# Antibody contacts on the helical surface of olivetolic acid cyclase

The site on olivetolic acid cyclase from Cannabis sativa posed a problem of mixed chemistry. Its helices and adjoining loops placed nonpolar side chains next to amides, backbone carbonyls and charges of both signs. An antibody Fv had to cover the greasy parts without depriving the polar groups of partners.

Target sequence: MAVKHLIILKFKDEITEAQKEEFFKTYVNLVNIIPAMKDVYWGKDVTQKNKEEGYTHIVEVTFESVETIQDYIIHPAHVGFGDVYRSFWEKLLIFDYTPRK

Starting Fv: VH: EVQLQESGPSLVKPSQTLSLTCSVTGDSITNHYWSWIRKFPGNKLEYMGYISSEGLKSYHPSLKSRISITRDTSKNQHYLQLSSVTTEDTATYYCANGDGFYWGEGTLVTVSA VL: DIVLTQSPATLSVTPGDSVSLSCRASQSVKIGLHWYQQKSHESPRLLIKYAKDSISGIPSRFSGSGSGTDFTLSINSVETEDFGMYFCQQLYTSALTFGGGTKLEIK

This is the structural model for those sequences.
């Protein structure tokens, strides 16, 4: 069953818009490197209903199953992405779910 | 300046455990994932496995039953153990950061009776 | 495991020549391929990551191309310091593998 992997994040205050653009461009390109990743979308919070929580951006990744998320987690390109870019975010919220109608 | 140096015995007897240390200076081992690679006689390279910046481990399936990669963040070191060695494990062993941008100098380990 | 076949096994050239080194994968690795150089008595050095991405400190005469199963490392105007071994490495699957190498030697 397909699984959606959501990453809701707040960047540190010193991170520039150019750096955020690099972050997402590099993350999206992982779909070309990591077999488990099927789709990637990202965006900025457009309604800001919870802006006091500080989160501003979301990433959505599609996986074929929960098991393939583990393959992504341990993949060298994902691990390497984290090594370069974890200093960009202040905090993350991660949520994995199987879509229902 | 990031530098890596392998250390350990240059001679190991068959059936014993090969143990190597990678000492890292110039950066914290918690900032990168770290790999072990070996080069056999005849210029054949084999990727052995890695330990992530968070301590997660991934090993090449051909070695999974014999390999262990660990670390000590207080010493800024990571370690390779390969059990039940044979003469076919004779190789030059390298540690490297995950992207392969920094490599150690390599250490030759000979497995011989 | 994904097998990477490098050709030719040995390439003899005169300094100043331009050359191409081939790496073919047994199945698609998309862009998950790196190129390394290893000179005699030295550690490997990363030249190109993810098929075509440049590395800081690597001379611009090195470039990479390809995707899927067929990859090329190009050296424009070979210099005497470029002789040595060249390896490709795939990191598309968790069972990372290297090619057998191409030896670049003086003619």
């Amino acid at each position: 069953m397909a699984v959606k992997h959501l990453i809701i994040l707040k960047f540190k205050d010193e991170i520039t818009e150019a750096q955020k653009e690099e972050f997402f461009k590099t993350y999206v390109n992982l779909v070309n490197i990591i077999p488990a990743m099927k789709d990637v979308y990202w965006g900025k919070d457009v309604t800001q209903k919870n802006k006091e929580e500080g989160y501003t951006h979301i990433v959505e990744v599609t996986f074929e199953s929960v098991e393939t998320i583990q393959d992504y987690i341990i993949h060298p390109a994902h691990v390497g992405f984290g090594d370069v870019y974890r200093s960009f975010w202040e905090k993350l919220l991660i949520f994995d779910y199987t879509p229902r109608k | 300046e990031v530098q890596l140096q392998e250390s350990g015995p240059s001679l190991v007897k068959p059936s014993q455990t090969l143990s190597l240390t990678c000492s890292v200076t110039g950066d914290s081992i918690t900032n990168h994932y770290w790999s072990w690679i070996r080069k056999f006689p005849g210029n054949k390279l084999e990727y052995m496995g890695y330990i992530s910046s968070e301590g997660l481990k991934s090993y090449h399936p051909s070695l999974k039953s014999r390999i262990s990669i660990t670390r000590d963040t207080s010493k800024n070191q990571h370690y390779l153990q390969l059990s039940s060695v044979t003469t076919e494990d004779t190789a030059t062993y390298y540690c490297a950061n995950g992207d392969g941008f920094y490599w150690g100098e390599g250490t030759l380990v000979t497995v011989s009776a | 495991d994904i097998v990477l076949t490098q050709s030719p096994a040995t390439l003899s050239v005169t300094p100043g020549d331009s050359v191409s080194l081939s790496c073919r994968a047994s199945q698609s690795v998309k862009i998950g391929l790196h190129w390394y150089q290893q000179k005699s008595h030295e550690s490997p050095r990363l030249l190109i990551k993810y098929a075509k991405d440049s590395i800081s400190g690597i001379p611009s005469r090195f470039s990479g191309s390809g995707s899927g199963t067929d990859f090329t490392l190009s050296i424009n105007s070979v210099e005497t310091e470029d002789f040595g071994m060249y390896f490709c490495q795939q990191l598309y699957t968790s069972a990372l593998t290297f090619g057998g190498g191409t030896k670049l030697e003086i003619k």

Heavy-chain residues are prefixed H:, light-chain residues L:, and target residues have no prefix. Numbering runs sequentially along each chain shown, not by an antibody scheme. All structures and binding changes came from a model's predictions, and none was measured.

In the starting pose, the heavy chain lay along the target from Ile74 to Arg86, while the light chain covered Asn32, Ile33 and Pro35 and reached His75 and Pro76. Each variant was made from the best design so far, the incumbent, and compared with it.

## The heavy chain along Val79, Asp83 and Arg86

For H:p.His32Arg, the model expected binding to rise. The CDR-H1 histidine had only grazed Asp83, whereas arginine packed against it, and the H:Asn31 backbone gained a hydrogen bond to Arg86. A long, positive side chain plausibly suited the acidic neighbour, although no salt bridge was seen. This variant became the incumbent.

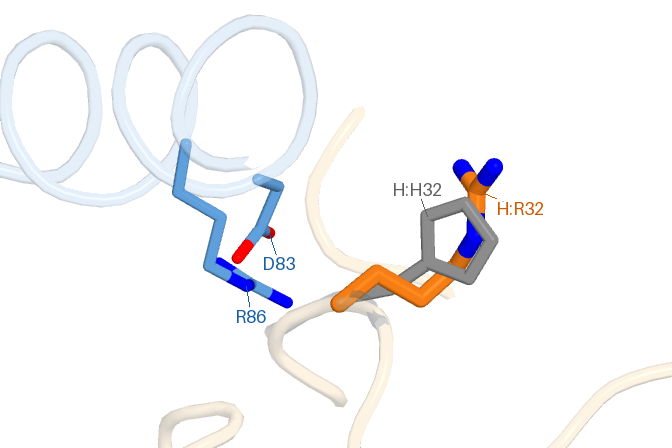
H:p.His32Arg near Asp83 and Arg86, with the old side chain in gray, the new one in orange and target residues in blue. Throughout, dashed lines are the polar contacts of just the one model drawn; only those that persist from model to model count as bonds in the text.

With H:p.Ser52Thr, binding was predicted to be better. Serine at this CDR-H2 position had hardly reached Val79, and threonine packed on it, probably helped by its extra methyl group. H:Tyr50 traded contact with Val79 for Pro76, and H:Arg32 slipped off Asp83. The mutation was carried forward.

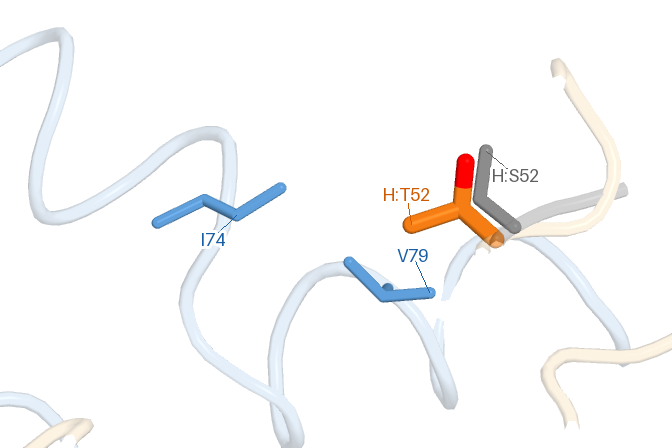
H:p.Ser52Thr beside Ile74 and Val79.

The H:p.Tyr33Lys variant's computed affinity was lower than the incumbent's. The CDR-H1 tyrosine had covered Pro76, Val79 and Gly80 while its backbone bonded to Asp83. Lysine kept most of this and hydrogen-bonded to the Pro76 backbone, but left Gly80. H:Arg32 returned to Asp83, while hydrogen bonds from H:Thr30 to Arg86, H:Ser53 to Asp83 and L:Lys30 to Val31 disappeared. A broad ring probably fitted the flat spot at Gly80 better than a flexible chain, and tyrosine stayed.

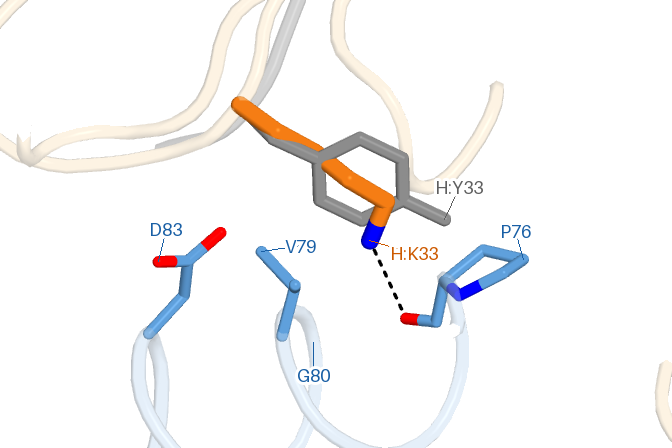
H:p.Tyr33Lys against Pro76, Val79, Gly80 and Asp83.

## Both chains around Ile33 and Ile74

For H:p.Tyr50Phe with L:p.Ile31Gln, the model expected binding to rise. Without its hydroxyl, the CDR-H2 ring lost a hydrogen bond to the Ile74 backbone but packed on Ile74 as well as Pro76. In CDR-L1, glutamine kept both the packing and the backbone-to-backbone bond with Asn32, a polar neighbour suited to an amide, and gave up Ile33. Elsewhere, H:Arg32 regained Asp83, L:Tyr50 reached Ala77, and H:Ser53 lost its bond to Asp83. Both mutations entered the incumbent, their separate contributions unknown.

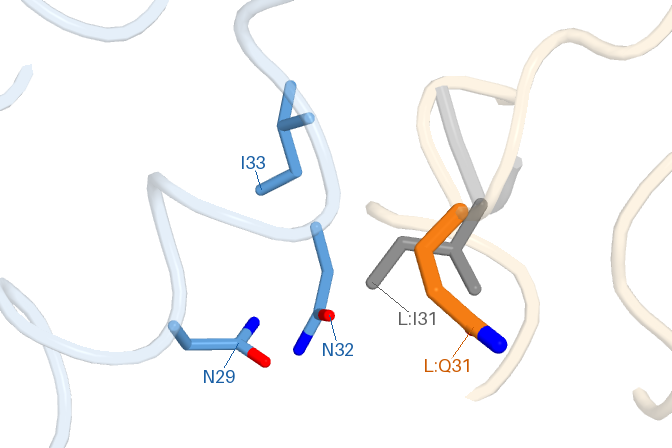
L:p.Ile31Gln with Asn29, Asn32 and Ile33.

When H:p.Ser58Ile, L:p.Gly32Leu, L:p.Tyr92Asn and L:p.Leu96Met were combined, binding was predicted to be far poorer. The model could not place this Fv reliably, so no new contacts could be read. L:Tyr92 in CDR-L3 had lain on Ile33 and Pro35, with its backbone bonded to His75, whereas the other replaced residues had only brushed the target. Losing that ring, or crowding Asn32 and Ile33 with leucine, could have been responsible. The set was discarded.

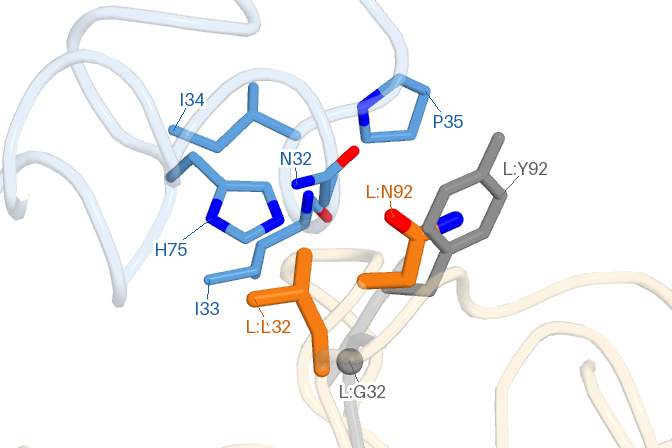
L:p.Tyr92Asn and L:p.Gly32Leu laid onto the earlier design's pose, with Asn32, Ile33, Ile34, Pro35 and His75.

The H:p.Ser53Gly variant's modelled affinity was about the same as the incumbent's. By then the CDR-H2 serine only skimmed Asp83 and Arg86, and glycine made no lasting contact. The hydroxyl apparently contributed little in this background, but with nothing gained, serine remained.

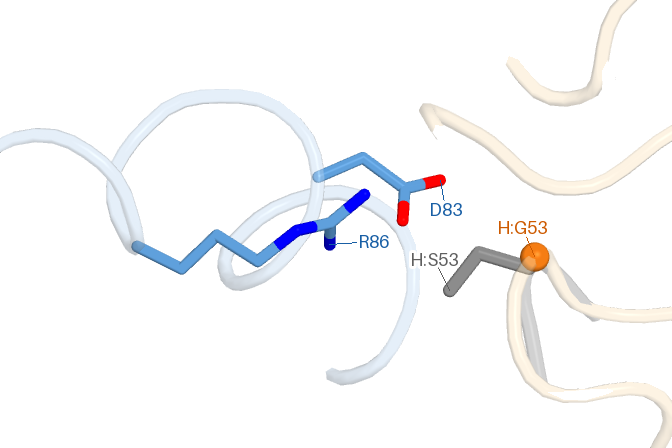
H:p.Ser53Gly near Asp83 and Arg86.

For H:p.Asn31Trp with L:p.Tyr50Asp, the model expected binding to fall sharply. Tryptophan preserved the CDR-H1 bond to Arg86, which ran through the backbone. In CDR-L2, tyrosine had spanned Ile33 and Ala77, but aspartate reached only Ile33, and L:Leu91 shifted from Pro76 to Ile33. A short, charged side chain on this nonpolar patch was the likelier problem, though it was not isolated. Neither mutation was kept.

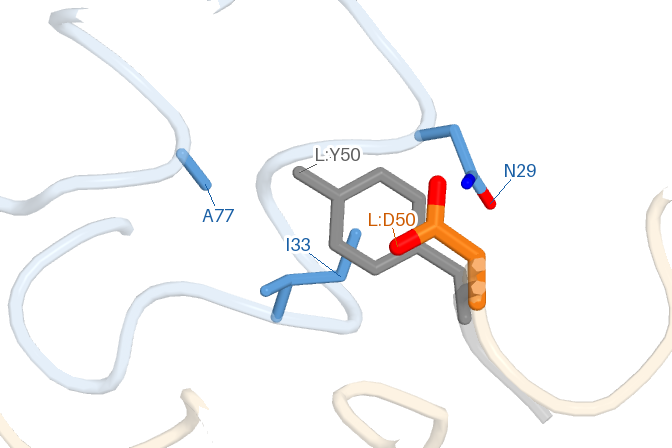
L:p.Tyr50Asp with Asn29, Ile33 and Ala77.

## The light chain from Asn32 to Pro76, with nearby heavy loops

With L:p.Leu91Arg, binding was predicted to be comparable. Arginine retained the CDR-L3 backbone bond to His75 but not leucine's packing on Pro76. H:Tyr33 gained a hydrogen bond to the Pro76 backbone, while H:Arg32 left Asp83 and L:Tyr50 left Ala77. The main chain may have mattered more here than the side chain. Leucine stayed.

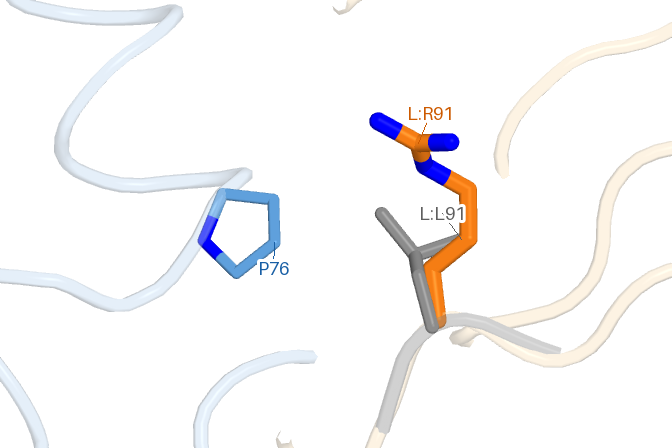
L:p.Leu91Arg beside Pro76.

The L:p.Lys30Thr variant's predicted affinity was far lower than the incumbent's. The CDR-L1 lysine had packed along Asn32, and threonine instead hydrogen-bonded to that residue's backbone. Meanwhile L:Gln31 lost its packing on Asn32, and L:Tyr92 came off Ile33. The short, branched side chain seemed to loosen this whole edge by more than the new bond could repay, and it was rejected.

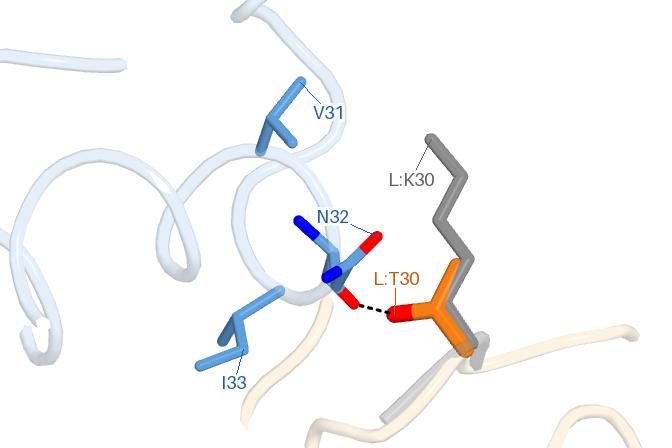
L:p.Lys30Thr with Val31, Asn32 and Ile33.

For H:p.Asp99Gly with L:p.Tyr50Asp, the model expected a steep fall in binding. No dependable pose emerged. H:Asp99 in CDR-H3 had made only glancing contact with Gly80, while L:Tyr50 had covered Ile33 and Ala77. A second poor prediction with aspartate on that patch strengthened the suspicion against it, although glycine might also have unsettled CDR-H3. The incumbent stood.

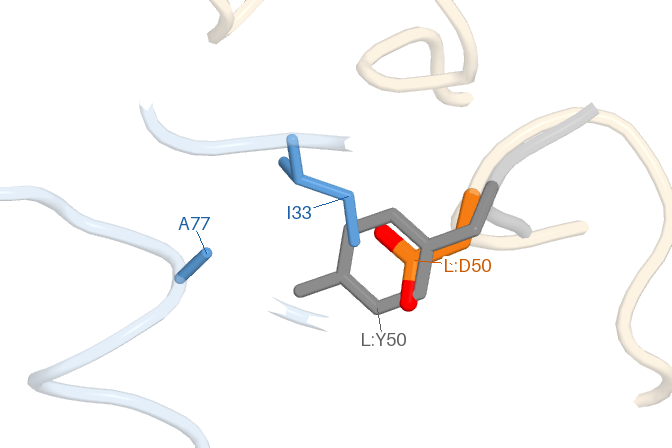
L:p.Tyr50Asp beside Ile33 and Ala77.

When L:p.Val29Ile and L:p.Leu96Pro were made together, binding was predicted to be poorer. Isoleucine in CDR-L1 stayed as marginal to Asn32 as valine had been. Proline lost leucine's faint contact with Pro76, and L:Leu91 also came away from that residue. Proline's constrained backbone may have reshaped CDR-L3, but the pairing left this uncertain, and both were dropped.

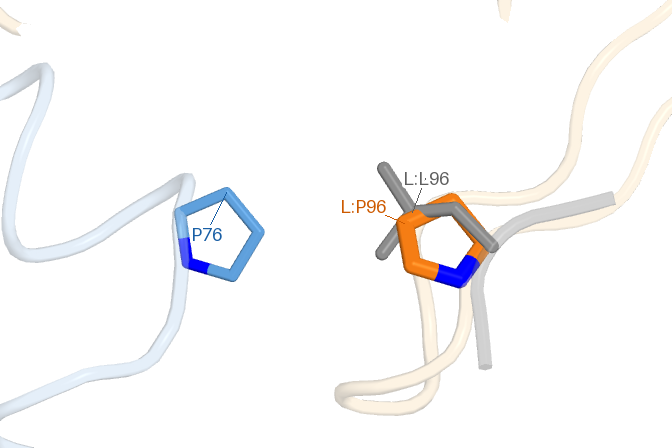
L:p.Leu96Pro near Pro76.

The variant carrying H:p.Ser58Trp and L:p.Lys30Val had lower computed affinity than the incumbent. Tryptophan in CDR-H2 packed on Ile74, which serine had scarcely met, and valine still packed on Asn32, so the contacts did not explain the decline. As with threonine, losing lysine's length and charge was a possible cause. Neither mutation was retained.

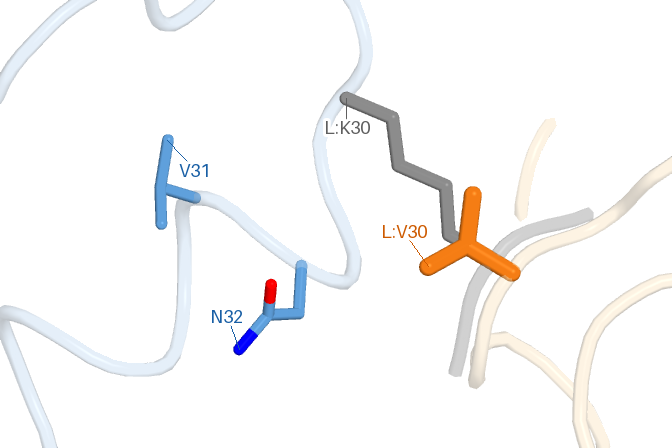
L:p.Lys30Val beside Val31 and Asn32.

For H:p.Tyr33Asn with L:p.Leu91Phe, the model expected binding to fall a long way. It could not settle on a pose. Both original residues had packed on Pro76, with backbone bonds to Asp83 and His75 respectively. Asparagine was probably too small to replace tyrosine's cover over Pro76, Val79 and Gly80, in keeping with the lysine result, though phenylalanine might also have crowded the interface. The pair was set aside.

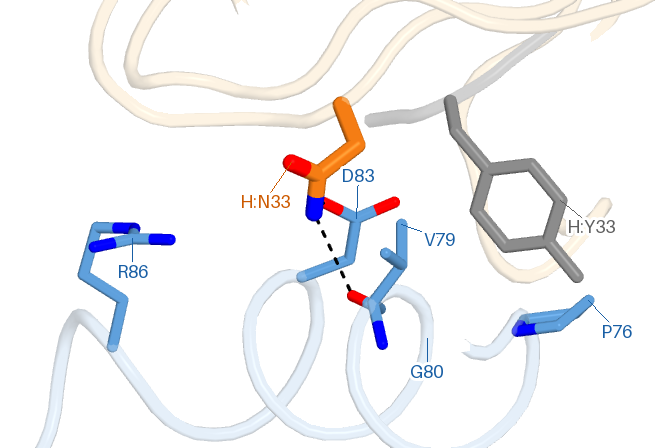
H:p.Tyr33Asn with Pro76, Val79, Gly80, Asp83 and Arg86.

With L:p.Gly32Val, binding was predicted to be much poorer. The CDR-L1 glycine had sat at the edge of contact with Asn32 and Ile33. Valine packed on Ile33, but L:Lys30 and L:Gln31 both lost their packing on Asn32, and the backbone bond from L:Gln31 broke. The branched side chain apparently wedged the loop away from the helix. Glycine was retained.

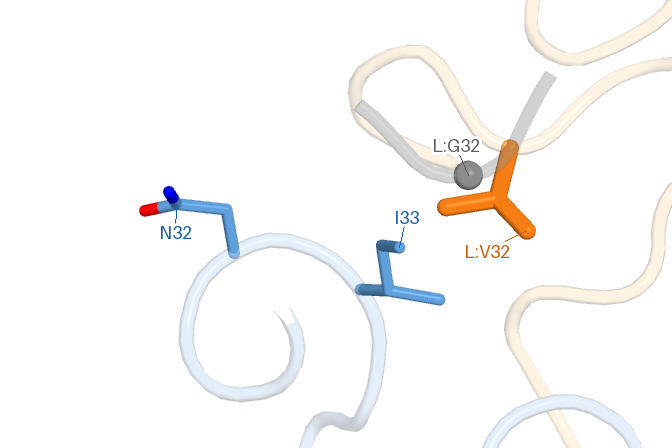
L:p.Gly32Val against Asn32 and Ile33.

## Positions bordering Asp83, Ala77 and Ile74

The H:p.Arg32Lys variant's predicted affinity roughly matched the incumbent's. Arginine had packed on Asp83, whereas lysine only brushed Asp83 and Arg86. Since both outdid or matched the earlier choice at this position, positive charge near the aspartate may have counted for more than close packing. Arginine stayed.

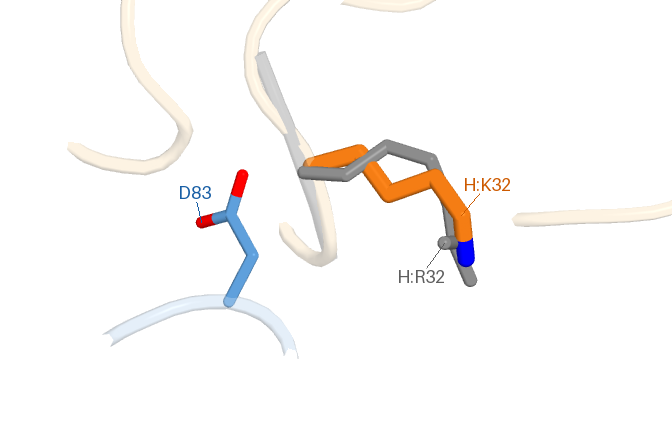
H:p.Arg32Lys beside Asp83.

For L:p.Tyr50Phe, the model expected binding to hold. Phenylalanine covered Ile33 and Ala77 just as tyrosine had. Set against the aspartate variants, this suggested that the patch needed the ring and had little use for the hydroxyl. The incumbent was unchanged.

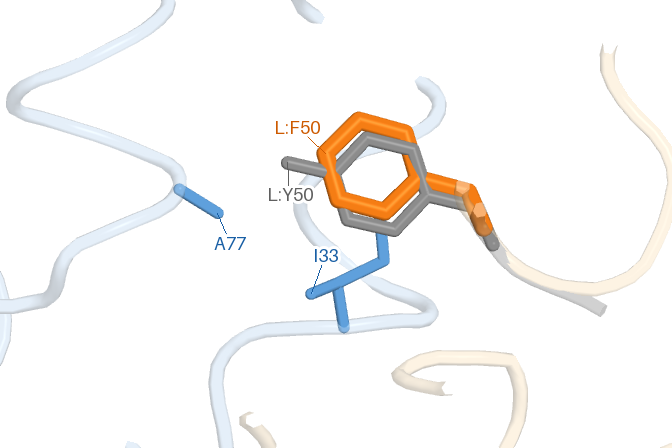
L:p.Tyr50Phe over Ile33 and Ala77.

With L:p.Leu96Val, binding was predicted to be comparable. The shorter side chain lost leucine's slight contact with Pro76 at no evident cost. That contact was therefore unlikely to explain the decline in the earlier proline variant. Leucine remained.

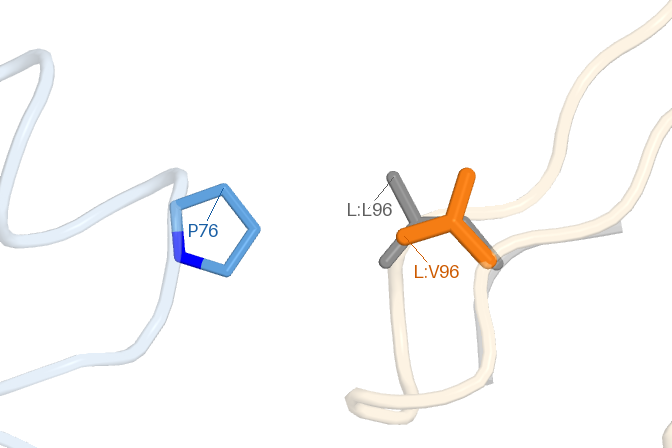
L:p.Leu96Val near Pro76.

The variant combining H:p.Phe50Tyr, H:p.Ser58Ile, L:p.Gly32Ala and L:p.Ala95Pro had higher modelled affinity than the incumbent. The restored tyrosine hydrogen-bonded to the Ile74 backbone and stayed on Pro76. It no longer packed on Ile74, but H:Ile58 now did, pairing one nonpolar side chain with another. L:Ala32 reached Ile33 without dislodging its neighbours from Asn32, so a methyl group seemed to fit where valine had not. Position L:95 in CDR-L3 had no stable target contact before or after, leaving any effect of proline indirect. All four were kept, and none could be credited alone.

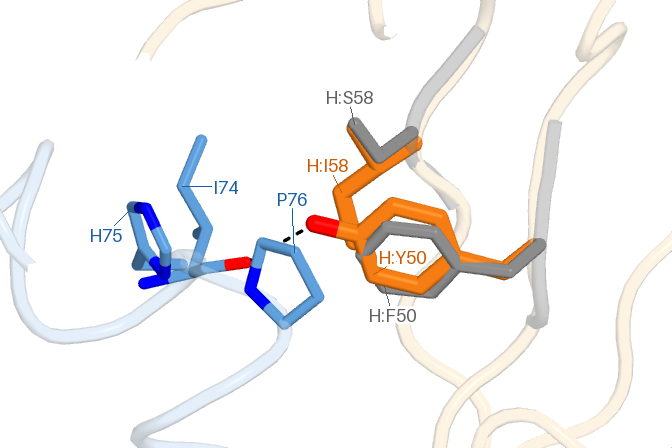
H:p.Phe50Tyr and H:p.Ser58Ile around Ile74, His75 and Pro76.

## The resulting interface

That variant was the best overall, with a confidently modelled interface and far better predicted binding than the start. Its net mutations were H:p.His32Arg, H:p.Ser52Thr, H:p.Ser58Ile, L:p.Ile31Gln, L:p.Gly32Ala and L:p.Ala95Pro.

Final Fv: VH: EVQLQESGPSLVKPSQTLSLTCSVTGDSITNRYWSWIRKFPGNKLEYMGYITSEGLKIYHPSLKSRISITRDTSKNQHYLQLSSVTTEDTATYYCANGDGFYWGEGTLVTVSA VL: DIVLTQSPATLSVTPGDSVSLSCRASQSVKQALHWYQQKSHESPRLLIKYAKDSISGIPSRFSGSGSGTDFTLSINSVETEDFGMYFCQQLYTSPLTFGGGTKLEIK

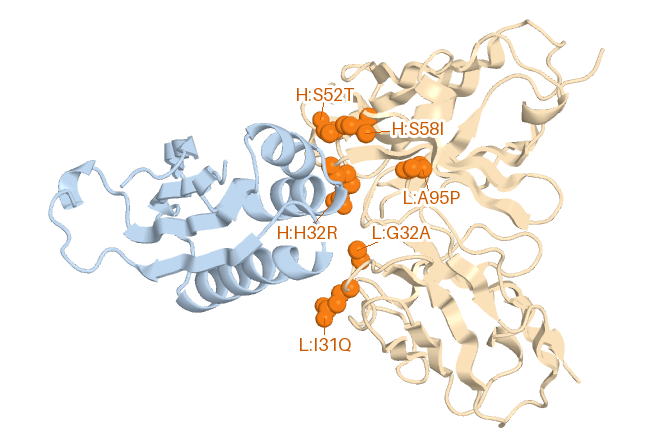
The whole final complex, with the target in pale blue, the binder in pale orange and side chains that differ from the start as orange spheres.

The predictions favored aromatic cover on the target's nonpolar patches: H:Tyr33 over Pro76, Val79 and Gly80, tyrosine or phenylalanine at L:50 over Ile33 and Ala77, and, less certainly, L:Tyr92 over Ile33 and Pro35. Around these rings, H:Thr52 packed on Val79, while H:Tyr50 and H:Ile58 met the backbone and side chain of Ile74.

At the polar edges, the model preferred arginine or lysine at H:32 near Asp83, and lysine at L:30, which lay along Asn32 and bonded to the Val31 backbone, with L:Gln31 beside it. Backbone hydrogen bonds to Asn32, His75, Asp83 and Arg86 completed the interface, and H:53, L:91 and L:96 each tolerated a substitution.

The changes to avoid, on these predictions, were branched side chains at L:32, short ones at L:30, replacement of the H:33 ring and, probably, aspartate at L:50. A new contact was a poor bargain when it cost the light chain its hold on Asn32.